User: What surface does this nanobody cover on its target, a histidine kinase from Roseobacteraceae, or possibly one domain of it?

Target: MTISESPSSVGSKMIDWAYVNGLRAGIGQDSFNEIVQVFFDETEDTLKRLEDAHRPIDITEELHFLQGSALNMGFVGFSAECRKSHDMSTDNADDMRHTAGLLATYAKSKTLFLSALSETGLR

Starting nanobody: EVQLQASGGGLVQPGGSLRLSCAASGIIVSDSVMSWYRQAPGKQREVVATILSSRSTTYQDSVEGRFTISRDMAKNTVYLQMNSLKPEDTAVYFCNALRFQRPPGQYWGQGTQVTVSS

Advisor: It covers a largely helical face. With each chain numbered sequentially, CDR2 lies against target I27, S31 and E34, while CDR3 reaches across hydrophobic target residues I35, F39 and M73 to N72 and F65. The structures and every effect on binding are a prediction model's plausible guesses, not measurements.

User: What does S56L/L98K do?

Advisor: The modelled interaction gets weaker, and the nanobody sits differently. In CDR3, L98 rests on target L23 and N72, whereas K98 meets G26. In CDR2, S56 only grazes target E34, whereas L56 lies against V38, F39 and S69. Either mutation could drive the move, and the starting nanobody remains the working design.

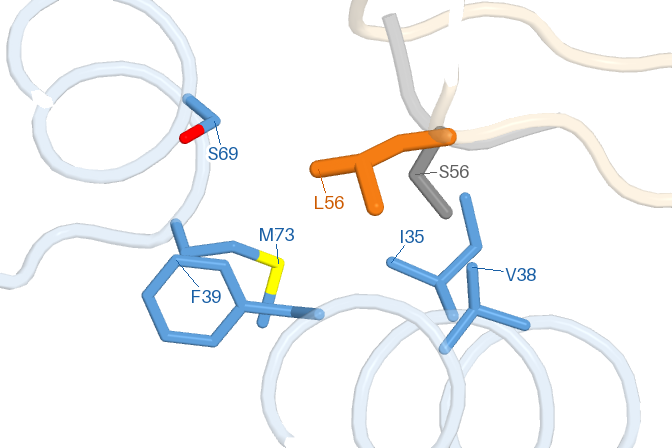
S56L near target V38, F39 and S69, with the old binder overlaid on the new pose, the old side chain gray, the new one orange and target residues blue. Here and below, any dashes link polar atoms that lie close in one sampled model; the discussion ignores those that don't recur across predictions.

User: And S56R/P104D?

Advisor: This variant is predicted to be very damaging. No reliable placement emerges, so its contacts are unknown. P104 in CDR3 normally sits against target F65, G68 and S69, an uncharged patch that may suit aspartate poorly, although the arginine could also be responsible.

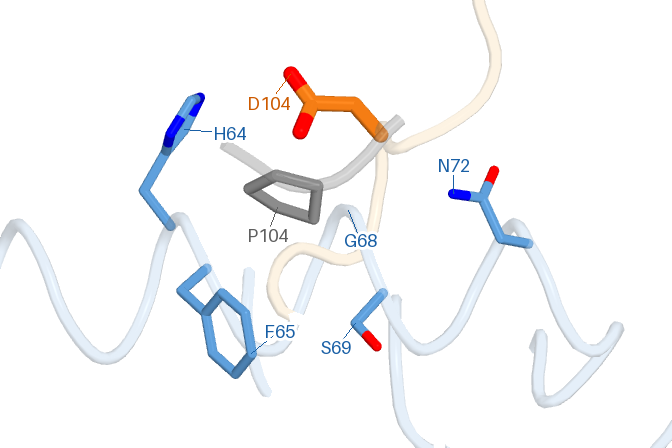
P104D overlaid on the earlier pose, beside target F65, G68 and S69.

User: How does T50L/R102P fare?

Advisor: It is expected to reduce affinity sharply, leaving the binding position uncertain. T50 in CDR2 only brushes target I27, but R102 in CDR3 forms a salt bridge with target E62 and leans on F65. Proline offers neither that charge nor that reach, which may be part of the cost.

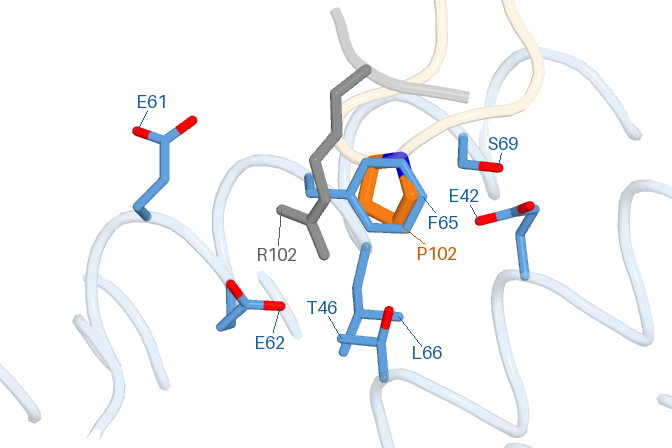
R102P on the earlier pose, near target E62 and F65.

User: What about T50I/S54H/S56Y, all in CDR2?

Advisor: The modelled interaction gets much weaker, with no dependable arrangement. Binder S54 originally hydrogen-bonds to target E34. Three larger side chains may crowd this loop, but their effects cannot be separated.

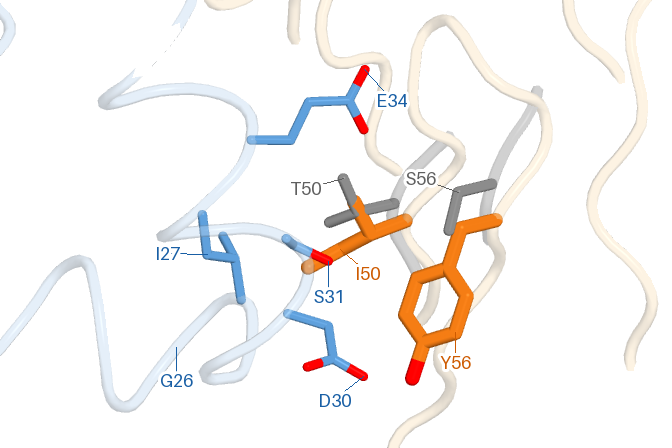
S56Y and T50I with target I27, D30, S31 and E34.

User: What happens with L52P/T58S?

Advisor: This CDR2 pair is predicted to be advantageous and becomes the working design. L52 touches target S31 and E34, while P52 touches only S31. S58 keeps threonine's hydrogen bond to the target I27 backbone but drops the one to S31.

Meanwhile, target E34 gains hydrogen bonds from the binder's S53 side chain and the S53 and S54 backbones. Gathering donors around that carboxylate may outweigh losses elsewhere, including the binder R99 backbone bond to target N72.

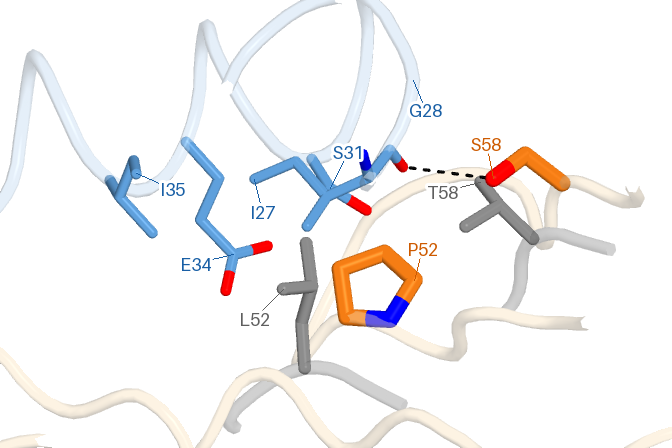
T58S and L52P beside target I27, S31 and E34.

User: And T50F/S58Y on that background?

Advisor: It is expected to reduce affinity greatly, and the nanobody cannot be placed with confidence. Binder T50 now rests on target I27, and S58 bonds to that residue's backbone. Two aromatic rings probably need more room than this spot allows.

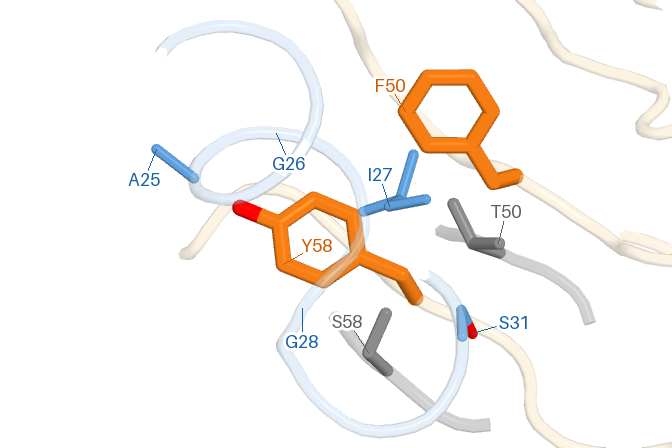
T50F and S58Y around target G26, I27 and G28.

User: What does L98N do alone?

Advisor: The modelled interaction gets stronger, so the mutation is carried forward. This CDR3 position trades a nonpolar contact with target L23 for a hydrogen bond to N72. The binder's R99 backbone regains its bond to target N72, and binder Q101 and P104 pick up target E42 and S69, respectively. Pairing two amides plausibly steadies the loop, despite some lost packing at binder T50 and F100.

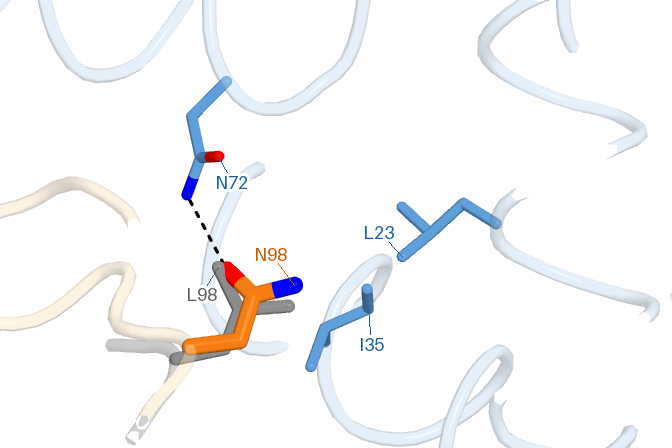
L98N among target L23, I35 and N72.

User: How about P52A/R99L?

Advisor: The prediction is heavily damaging, with no trustworthy complex. Binder P52 lies against target S31, and R99 reaches target N72 through its backbone. Leucine could in principle keep that bond, so the contacts do not readily explain the result.

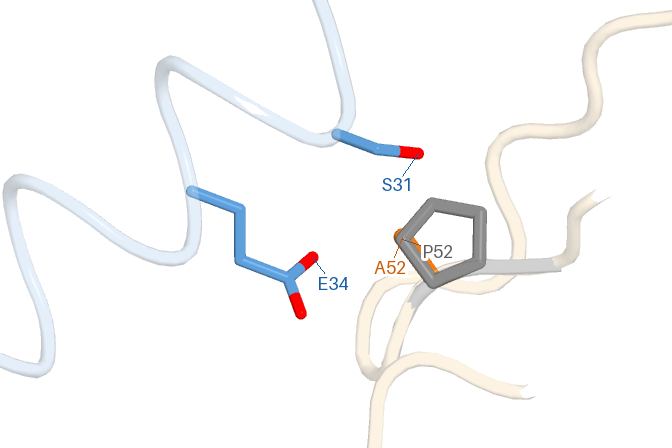
P52A placed on the earlier pose, by target S31 and E34.

User: And S56Y by itself?

Advisor: It is expected to reduce affinity substantially. Serine and tyrosine alike only skim target D30 and S31, but neighbouring binder R55 loses its contact with target D30 and its backbone hydrogen bond to E34. The ring may disturb CDR2 without adding useful packing.

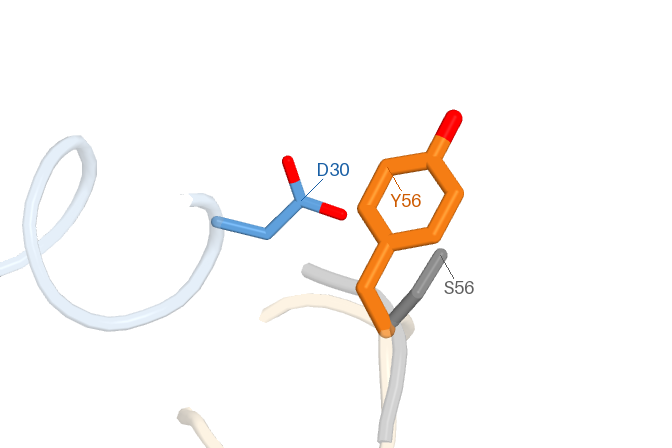
S56Y beside target D30.

User: What comes of F100Y?

Advisor: It is predicted to be tolerated, with about the same outcome, and is not kept. Both rings at this CDR3 position nestle against target I35, F39, N72 and M73. Tyrosine adds hydrogen bonds to the backbone and side chain of target N72 but gives up V38, apparently an even exchange.

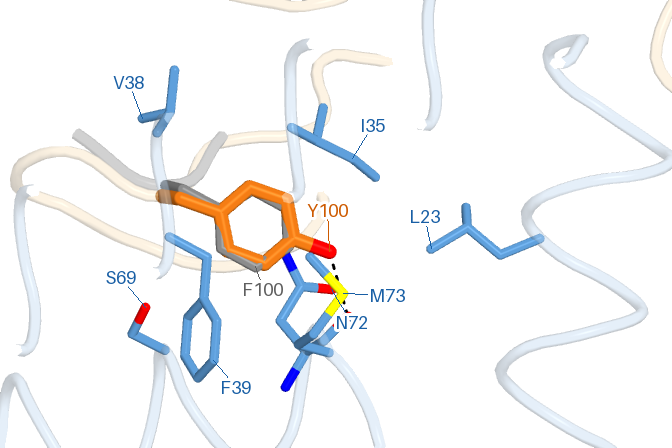
F100Y among target I35, V38, F39, N72 and M73.

User: What about P52S/S56Y/F100Y?

Advisor: This variant is expected to enhance affinity and becomes the working design. S52 keeps proline's contact with target S31 and adds a hydrogen bond to E34. Y56 now settles against target D30, and Y100 retains most of phenylalanine's packing while bonding to the target N72 backbone. Binder V33 shifts from target I35 to I27, which binder T50 also engages, although binder R55 again loses its contacts.

Since neither tyrosine helps alone, serine may let CDR2 accommodate Y56. That remains an inference, because no variant isolates P52S.

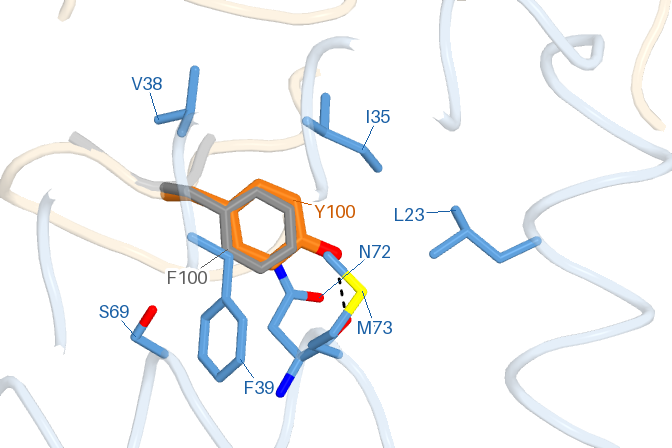
F100Y with target I35, F39, N72 and M73.

User: How does Y100T/R102Y/P104T compare?

Advisor: The modelled interaction gets far weaker, with no settled placement. The mutations remove the ring against target I35 and F39, the arginine bonding to target T46 and E62, and the proline against target F65. Much of CDR3's fit probably goes at once.

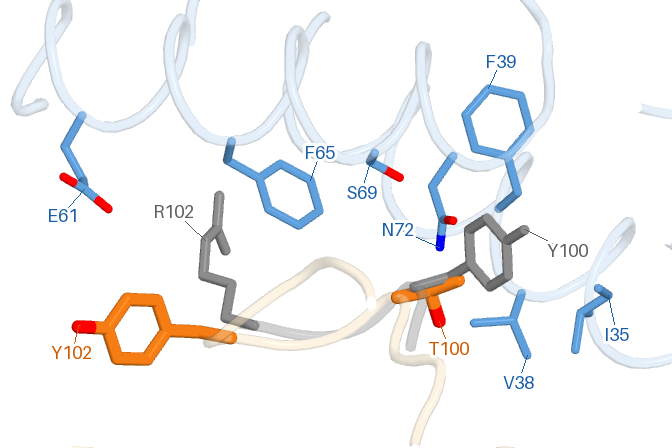
Y100T and R102Y on the earlier pose, near target F39, F65 and N72.

User: And Y100L/R102P?

Advisor: It is predicted to be severely damaging, and the nanobody docks differently. L100 leaves tyrosine's hydrophobic patch and merely grazes target Y19. P102 has no lasting contact in place of the salt bridge to target E62. Lost ring area, lost charge and a constrained backbone could all contribute.

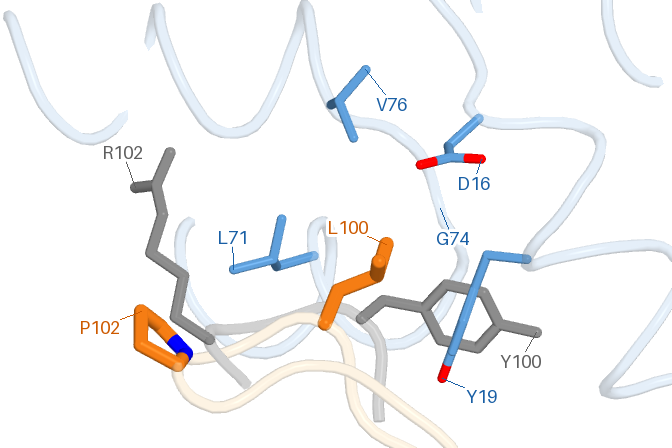
Y100L and R102P near target Y19 and L71, with the old binder overlaid on the new pose.

User: What does T50N/S52H give?

Advisor: A large reduction in affinity is expected, and the new contacts are uncertain. Binder T50 packs against target I27 and bonds to its backbone, while S52 bonds to target E34. Both replacements can form hydrogen bonds, suggesting that size and shape matter here too.

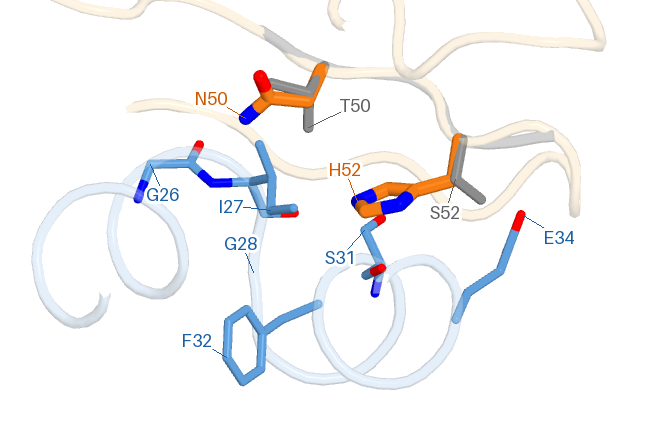
S52H and T50N superposed on the earlier pose, by target I27, S31 and E34.

User: And S52R/Q106R?

Advisor: The modelled interaction becomes much weaker, without a convincing binding position. Arginine might seem to suit target E34, but it may be too long to replace the serine bonded there. Q106 in CDR3 hydrogen-bonds to target Y19, so that mutation may share the blame.

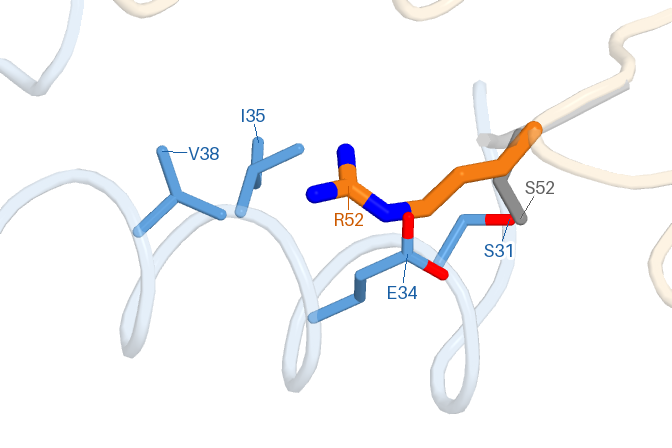
S52R on the earlier pose, beside target S31, E34 and I35.

User: What about S54G/R102L?

Advisor: This variant is predicted to be highly damaging and changes the docking. S54 holds target E34 through both backbone and side chain, whereas G54 ends up faintly touching target F65. L102 finds no consistent partner to replace target T46, E62 and F65. Removing polar anchors from both loops plausibly explains the shift.

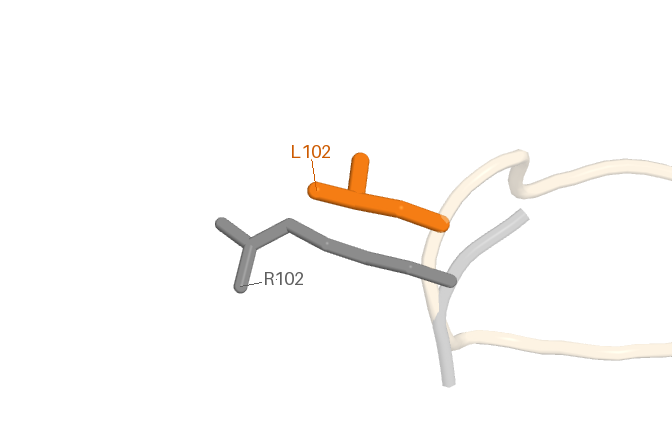
R102L with the old binder overlaid on the new pose and no target residue near enough to draw.

User: How does Y100N fare?

Advisor: It is expected to reduce affinity, so tyrosine stays. N100 still touches target I35, F39 and M73, adds V38, and hydrogen-bonds to N72 and the I35 backbone. The bond to the target I27 backbone passes from binder T50 to S58. A small polar amide probably fills the hydrophobic patch less well than a ring.

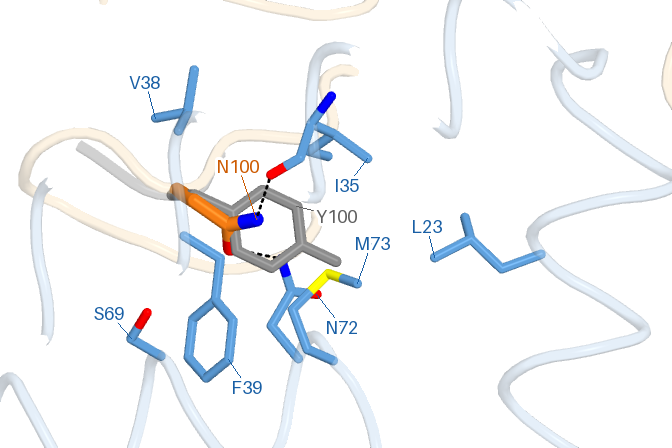
Y100N among target I35, V38, F39, N72 and M73.

User: Which design is best overall?

Advisor: It carries L52S/S56Y/T58S/L98N/F100Y, and its modelled interaction is far stronger than the starting nanobody's.

Final nanobody: EVQLQASGGGLVQPGGSLRLSCAASGIIVSDSVMSWYRQAPGKQREVVATISSSRYTSYQDSVEGRFTISRDMAKNTVYLQMNSLKPEDTAVYFCNANRYQRPPGQYWGQGTQVTVSS

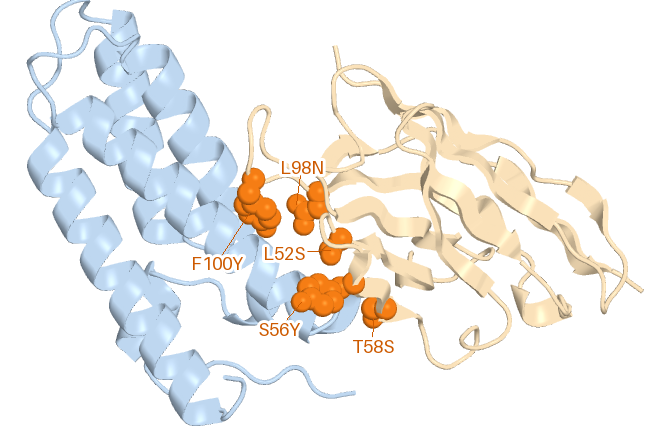
The whole final complex, with the target pale blue, the binder pale orange and side chains that differ from the start as orange spheres.

User: What does this target want from a binder?

Advisor: In CDR3, the predictions favor an aromatic ring at 100 against target I35, F39 and M73, and asparagine at 98 to pair with target N72. They also favor keeping R102 for target E62 and P104 for target F65, although those positions change only alongside others.

In CDR2, they favor small hydroxyl-bearing side chains: threonine at 50 against target I27, and serines at 52 to 54, whose backbones or hydroxyls surround target E34. Tyrosine at 56 depends on context, appearing in the best design yet predicted to be very damaging alone.

They argue against crowding binder positions 50 and 52 with bulkier residues, shrinking the ring at 100, or stripping several anchoring contacts at once.